# Binding the surface of a bacterial N-acetyltransferase domain

The target was a bacterial N-acetyltransferase domain-containing protein, possibly just one domain of it. Its site combined nonpolar patches, exposed loop backbone and basic side chains. The starting binder had 63 residues and approached it with two helices and their connecting loop. Every structure and outcome here was computed, and none was measured.

Target sequence: MILETERLILRPWELTDAEYLFQYASHPAVGPIAGWSPHTSVKNSREIIENILSAPETYAVVLKELSHPVGSIGLKIGSASNKGIPDTEGEIGYWIGAPFWGQGLIPEASRKIMQHGFEDLGLQRLWCGYFDGNIKSKRVQEKCGFTYHHTANNVSCAIEGLLRTEHITCITRQEWERSH

Starting binder: MKLKDLSKDQKLELWVILFNKRYKEFLEENGISLDEDDWSEEDRKLFEKFFKEFDEFMDKLFS

Predicted starting complex, target first:
């Protein structure tokens, strides 16, 4: 599936993206804030494309101006999410390389993925979360219409041995339809 | 204990904690909106400078 916005192409990750993936995902501002370890090499990034980013509904965020990936966004439907949601619901996750902050690109990508999840996939609710202190992601979720649902404590993340507090937000299909 | 002796994961967690605090302070000190859609070109240049300086500071801190 290929989705398009004003500035972005959302497409499946390709193995040839590995160098750009490593360029951005190796920085601590990107992964660690979202709970995963920085990528360690182009080879590591290629393996992550093959094994993780190949999942259904997982997209490279391609900036049209540069014609290469600058981030990632996706939907984890039902059991693909670790939040115990039914198969009629999805969890949105995203990141963008630090040089591209301040341009509204993640809200733009998020609105397209939300439209896809509700209108094309027929999902009934979308979930998102942000770790405590991540005010940038909190604001993105608010701008996209997500509202606070609950806080989870002692959440395991991909950084081994670290537990965090995660604030969970959601938006229902009915809420989406009222504002669109 | 010296900061250079922290494990890789401890260094990453400290990086995140300090960044979250400093980013919030950066926005407040410069009157910059939390909404990145509202950032001017000058706001983006200030952020680029802040980010580079923060990153250099953290590298020095762990050296």
């Amino acid at each position: 599936m290929i989705l398009e916005t004003e500035r972005l192409i959302l497409r499946p990750w390709e193995l040839t993206d590995a160098e750009y993936l490593f360029q951005y995902a190796s920085h601590p501002a990107v992964g660690p804030i979202a709970g995963w370890s920085p990528h360690t090499s182009v080879k590591n990034s290629r393996e992550i494309i093959e094994n993780i980013l190949s999942a259904p509904e997982t997209y490279a965020v391609v900036l049209k101006e540069l014609s290469h990936p600058v981030g990632s966004i996706g939907l984890k439907i039902g059991s693909a999410s670790n939040k115990g949601i039914p198969d009629t619901e999805g969890e949105i996750g995203y990141w963008i390389g630090a040089p591209f902050w301040g341009q509204g690109l993640i809200p733009e990508a998020s609105r397209k993925i939300m439209q896809h999840g509700f209108e094309d996939l027929g999902l009934q609710r979308l979930w998102c979360g942000y770790f405590d202190g991540n005010i940038k992601s909190k604001r993105v979720q608010e701008k996209c219409g997500f509202t606070y649902h609950h806080t989870a404590n002692n959440v395991s993340c991909a950084i081994e041995g670290l537990l965090r507090t995660e604030h969970i937000t959601c938006i229902t299909r009915q809420e989406w339809e009222r504002s669109h | 204990m010296k900061l250079k002796d922290l494990s890789k994961d401890q260094k990453l967690e400290l990086w995140v904690i300090l960044f979250n605090k400093r980013y919030k302070e950066f926005l407040e000190e410069n009157g910059i909106s939390l909404d990145e859609d509202d950032w001017s070109e000058e706001d983006r240049k200030l952020f680029e400078k802040f980010f580079k300086e923060f990153d250099e500071f953290m590298d020095k801190l762990f050296s």

Each variant carried several swaps in the binder and was compared with the baseline, the best design up to that point.

## Helix 1 and the connecting loop

Swapping Val16 to Met and Asp37 to Asn made predicted affinity fall sharply. Val16 had rested against target Pro32 and Ile33, while Asp37 formed a salt bridge with target Lys143. The variant had no reliable modelled placement, so neither the longer side chain nor the lost charge could be singled out.

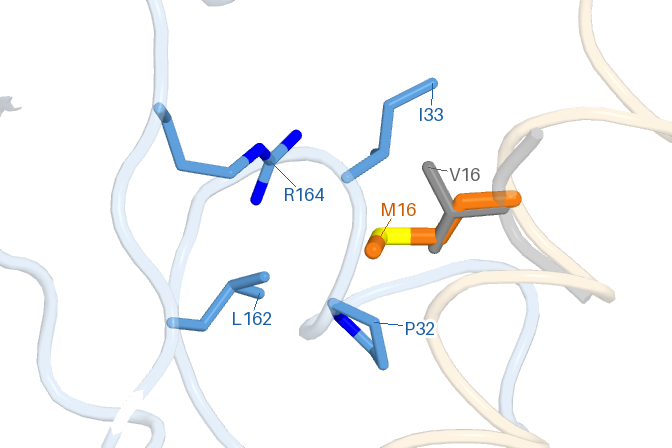
Binder Val16 to Met near target Pro32 and Ile33, with the old side chain gray, the new one orange and target residues blue. Each close-up shows one of several predicted models, with close polar atoms joined by dashes; the text counts only contacts that most of the models share.

Trp15 to Tyr with Asn20 to Gln left predicted affinity about level. The smaller aromatic ring still covered target Pro28 and Ala29 but lost His27. The longer Gln20 kept target Gly133 and reached Ile33, which binder Phe19 no longer touched. The starting design remained the baseline.

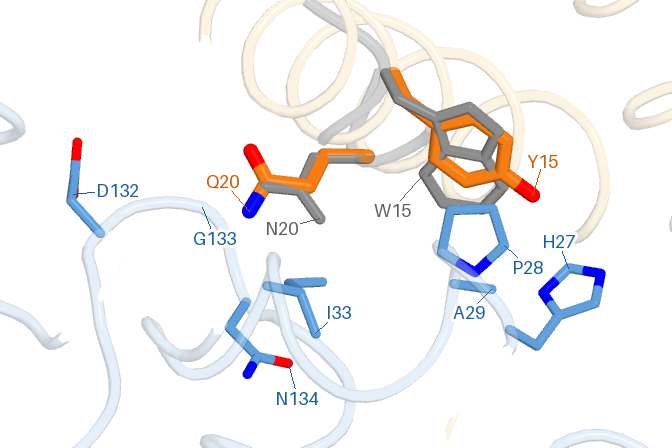
Binder Trp15 to Tyr and Asn20 to Gln near target His27, Pro28, Ala29, Ile33 and Gly133.

The variant with Asp9 to Tyr and Trp39 to Ser was much less likely to bind, by the model. Tyr9 kept target Ile159 and added a hydrogen bond to Glu160, while Ser39 hydrogen-bonded to target Gly102 where the indole had packed. Elsewhere, binder Trp15 lost target His27, and binder Glu36 lost target Trp101 and its bond to Gly102. The new polar contacts may have been poor compensation.

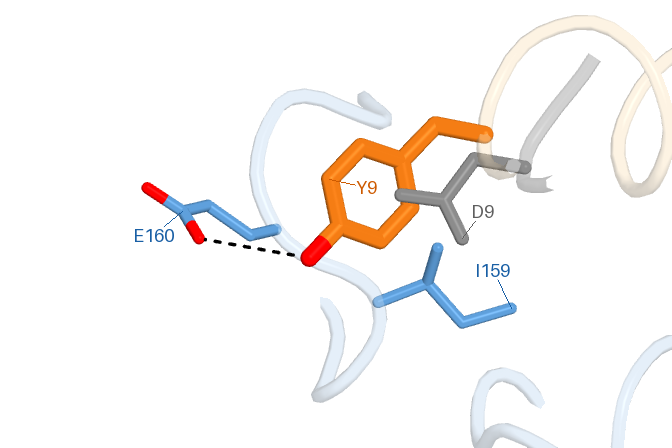
Binder Asp9 to Tyr beside target Ile159 and Glu160.

Together, Tyr23 to Trp, Leu27 to Asn and Asp37 to Leu were computed to be strongly unfavorable. Tyr23 had lain against target Ile135, which Leu27 only grazed, and leucine could not replace Asp37's charge pairing with target Lys143. Without a dependable model of the complex, the cause stayed open.

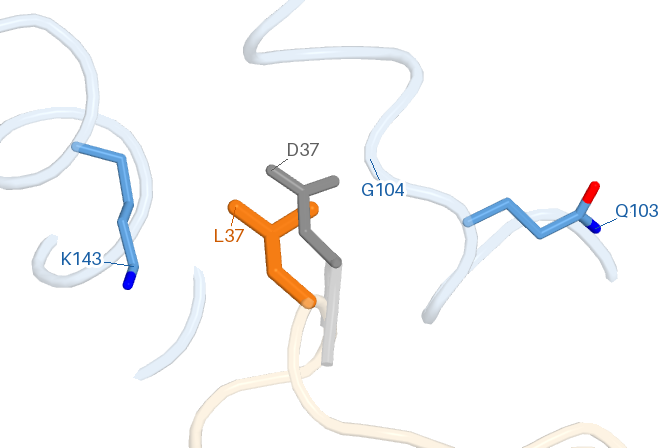
Binder Asp37 to Leu near target Gln103, Gly104 and Lys143.

## The two helices and their flanking contacts

Predicted affinity barely moved with Glu13 to Arg, Asp35 to Asn and Phe51 to Leu. Arg13 stayed against target Leu162 but gave up the salt bridge to Arg164. Asn35 traded a salt bridge with target Arg139 for a hydrogen bond to Lys143. Leu51 kept target His27 and lost Ala29 and Ala98. Neither bridge appeared indispensable, although new contacts from binder Asp9 and Leu12 may have compensated.

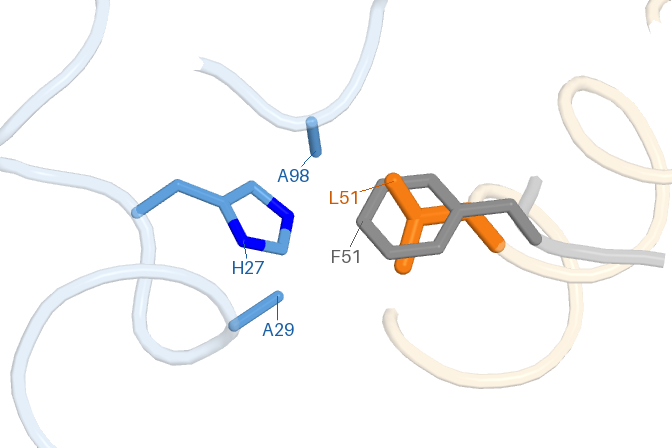
Binder Phe51 to Leu near target His27, Ala29 and Ala98.

Glu13 to Tyr plus Phe51 to Asn lowered predicted affinity. Tyr13 likewise kept target Leu162 without the bridge. Small, polar Asn51 only brushed target Ala98, and both it and binder Trp15 lost target His27. Since the preceding variant had tolerated losing the bridge, poorer cover of His27 was a plausible cause.

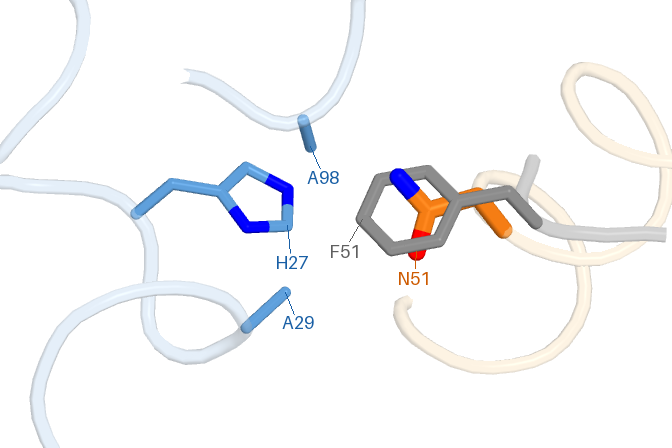
Binder Phe51 to Asn near target His27, Ala29 and Ala98.

## The basic patch and the face of helix 1

Glu36 to His and Asp37 to Glu were computed to be roughly neutral as a pair, and were not retained. His36 preserved the packing on target Trp101, Gly102 and Lys136, and the hydrogen bond to the Gly102 backbone. Glu37, one carbon longer than aspartate, touched target Pro107 and bridged to Arg111 as well as Lys143.

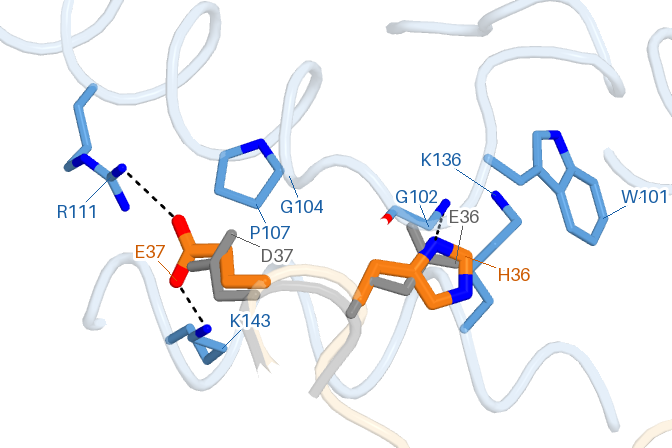
Binder Glu36 to His and Asp37 to Glu near target Gly102, Arg111, Lys136 and Lys143.

With Glu13 to Trp and Val16 to Glu, the binder was less likely to bind, by the model. Trp13 kept target Leu162, and Glu16 took over the bridge to target Arg164 but lost Pro32. Binder Phe19 also lost target Ile33. A carboxylate probably suited this nonpolar patch poorly, though the tryptophan may have contributed.

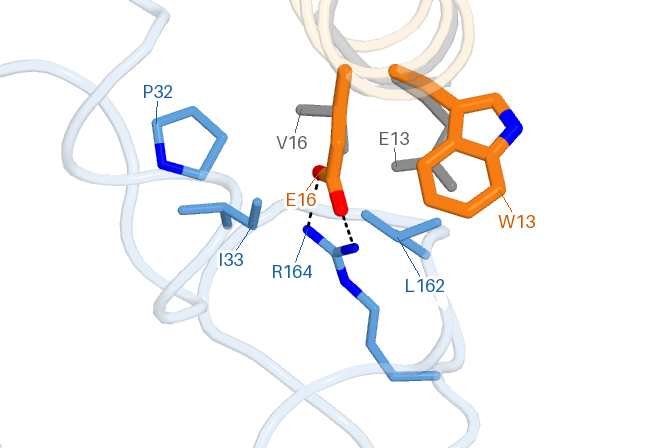
Binder Val16 to Glu and Glu13 to Trp near target Pro32, Ile33, Leu162 and Arg164.

Predicted affinity rose with Leu34 to Ile and Asp37 to Glu, and this variant became the baseline. Ile34 met target Ile135 and Arg139 as leucine had, while Glu37 again reached target Pro107, Arg111 and Lys143. The wider charge pairing may have helped, but it had brought no net gain alongside His36, so the accompanying swap apparently mattered.

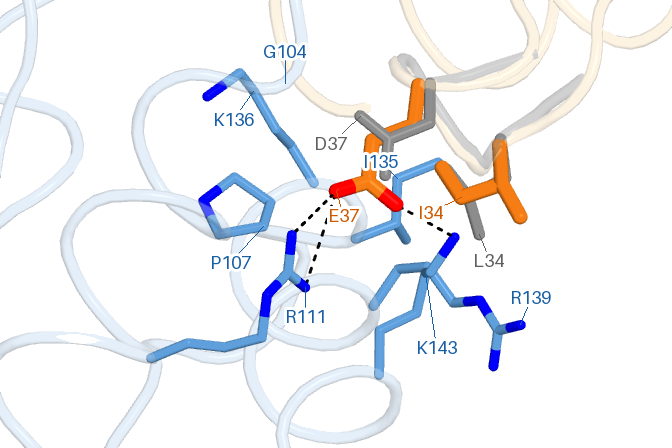
Binder Asp37 to Glu and Leu34 to Ile near target Arg111, Ile135, Arg139 and Lys143.

Combining Glu13 to Asp, Asp35 to Glu and Arg44 to Phe caused a steep fall in predicted affinity. The original acids had paired with target Arg164 and Arg139, respectively, while Arg44 only skimmed target Gly102 and Gln103. Both acid swaps conserved charge but altered reach. No trustworthy placement emerged to separate their effects from that of the new ring.

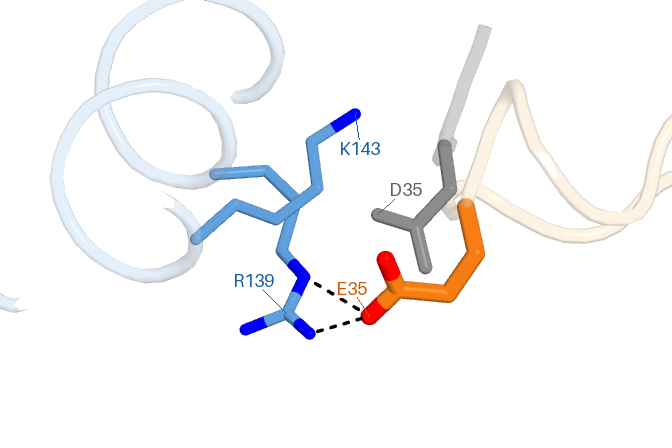
Binder Asp35 to Glu near target Arg139 and Lys143.

Glu13 to Met, Trp15 to Glu and Leu27 to Tyr proved highly unfavorable in the computation. Met13 lay against target Ile159, Leu162 and Arg164 without a salt bridge, and Tyr27 packed against target Ile135. Glu15 kept only Pro28 of the target patch that tryptophan had covered. Since tyrosine had been tolerated at position 15, replacing a ring with a charge was a likely contributor.

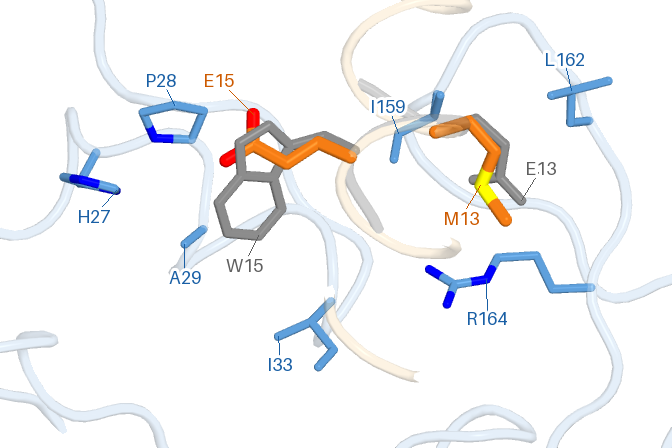
Binder Trp15 to Glu and Glu13 to Met near target His27, Pro28, Ala29, Leu162 and Arg164.

## The target's glycine loop and helix 2

Asp9 to Asn with Glu36 to Asp raised predicted affinity, and both were carried forward. Asn9 kept target Ile159 and hydrogen-bonded to the Glu160 backbone, perhaps also easing repulsion from that acid. The shorter Asp36 retained the Gly102 hydrogen bond and Lys136 salt bridge to the target, and added a backbone-to-backbone bond with Gln103. Binder Tyr23 and Trp39 now met target Trp101, suggesting a closer fit.

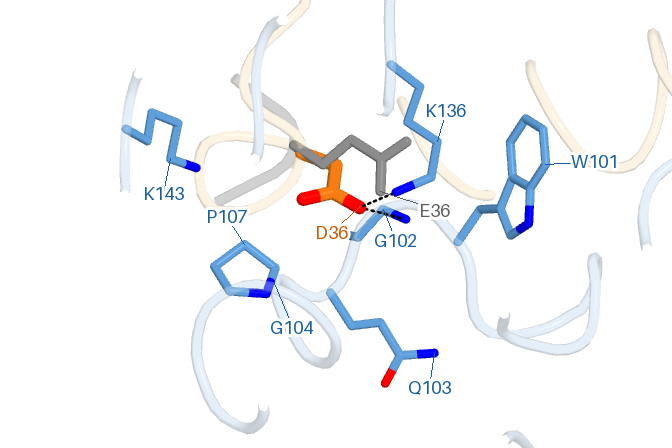
Binder Glu36 to Asp near target Trp101, Gly102, Gln103 and Lys136.

Asp36 to Phe and Arg44 to Tyr left the binder far less likely to bind, by the model. Both original residues had contacted target Gly102, and phenylalanine could not reproduce Asp36's salt bridge to target Lys136. The rings may have crowded the target loop, but the complex was too uncertain to show this.

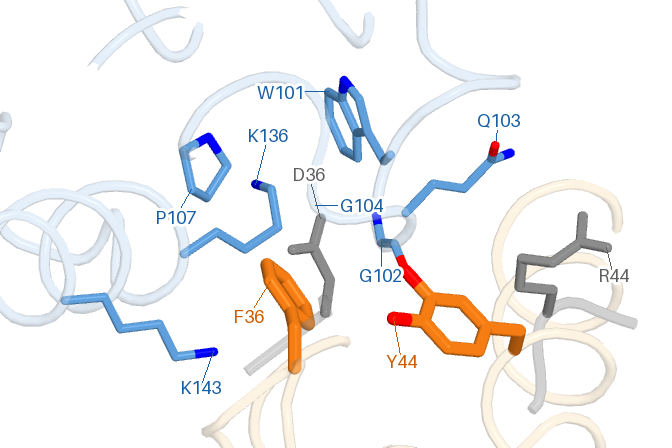
Binder Asp36 to Phe and Arg44 to Tyr near target Gly102, Gln103 and Lys136.

Lys24 to Pro, Glu48 to Ala and Phe51 to Leu were computed to be favorable, giving a new baseline. Pro24 touched target Ile135 as lysine had, position 48 had no persistent target contact before or after, and Leu51 kept only target His27. These contacts did not explain the gain, particularly as Leu51 had already appeared in a neutral variant.

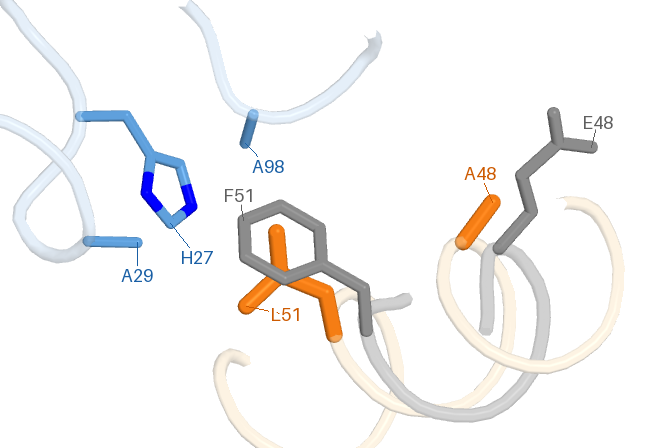
Binder Phe51 to Leu and Glu48 to Ala, with target His27, Ala29 and Ala98.

Glu37 to Tyr and Arg44 to Ser made little difference to predicted affinity, so the baseline stood. Tyr37 leaned on target Lys143 in place of the salt bridges, and Ser44 lost target Gln103. New backbone bonds, from binder Asp36 to target Gly104 and binder Trp39 to target Gly102, may have offset those losses.

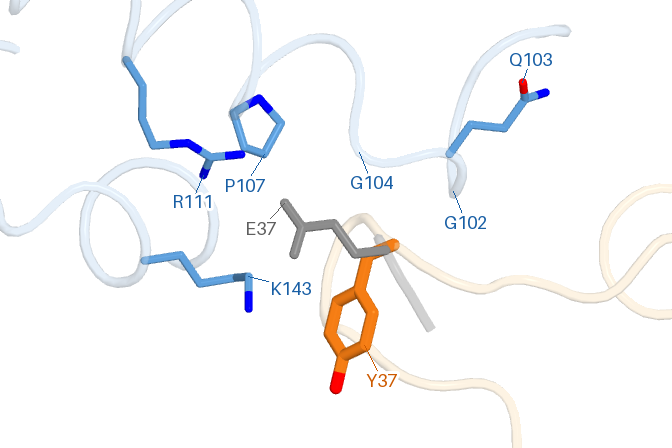
Binder Glu37 to Tyr near target Gly104, Arg111 and Lys143.

## The resulting interface

The best design carried Asn9, Pro24, Ile34, Asp36, Glu37, Ala48 and Leu51. Its predicted affinity was far above that of the start, and its interface was modelled with confidence.

Final binder: MKLKDLSKNQKLELWVILFNKRYPEFLEENGISIDDEDWSEEDRKLFAKFLKEFDEFMDKLFS

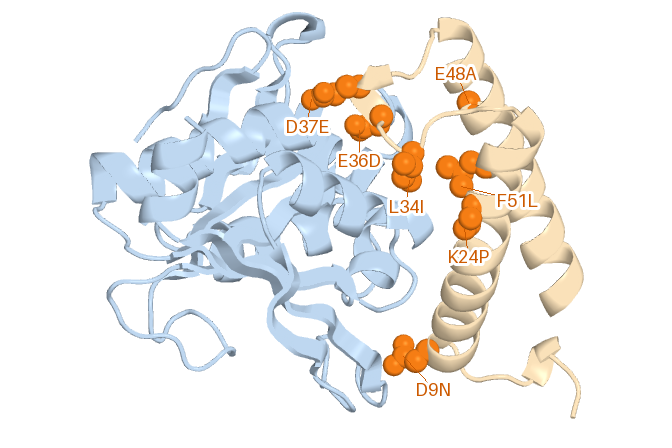
The whole final complex, with the target pale blue, the binder pale orange and side chains differing from the start as orange spheres.

## What the target wants

The predictions favored nonpolar cover from the helices: an aromatic at binder position 15 over target Pro28 and Ala29, compact Val16 against target Pro32 and Ile33, and Leu or Phe at 51 beside target His27. Binder Phe19, Tyr23, Trp39 and Phe47 gathered around target Trp101, while binder Ile34 met target Ile135 and Asn9 bonded to the target's Glu160 backbone.

In the binder loop, they favored Asp35, Asp36 and Glu37 facing target Arg139, Lys136 and the Arg111–Lys143 pair, respectively, with backbone bonding along the target's glycine loop. Each position also accepted an uncharged residue in some combination, so no single acid appeared essential.

They disfavored variants with acids at binder positions 15 or 16, Asn at 51, Ser at 39, or aromatics at 44. Because swaps were always combined, these preferences remained inferences.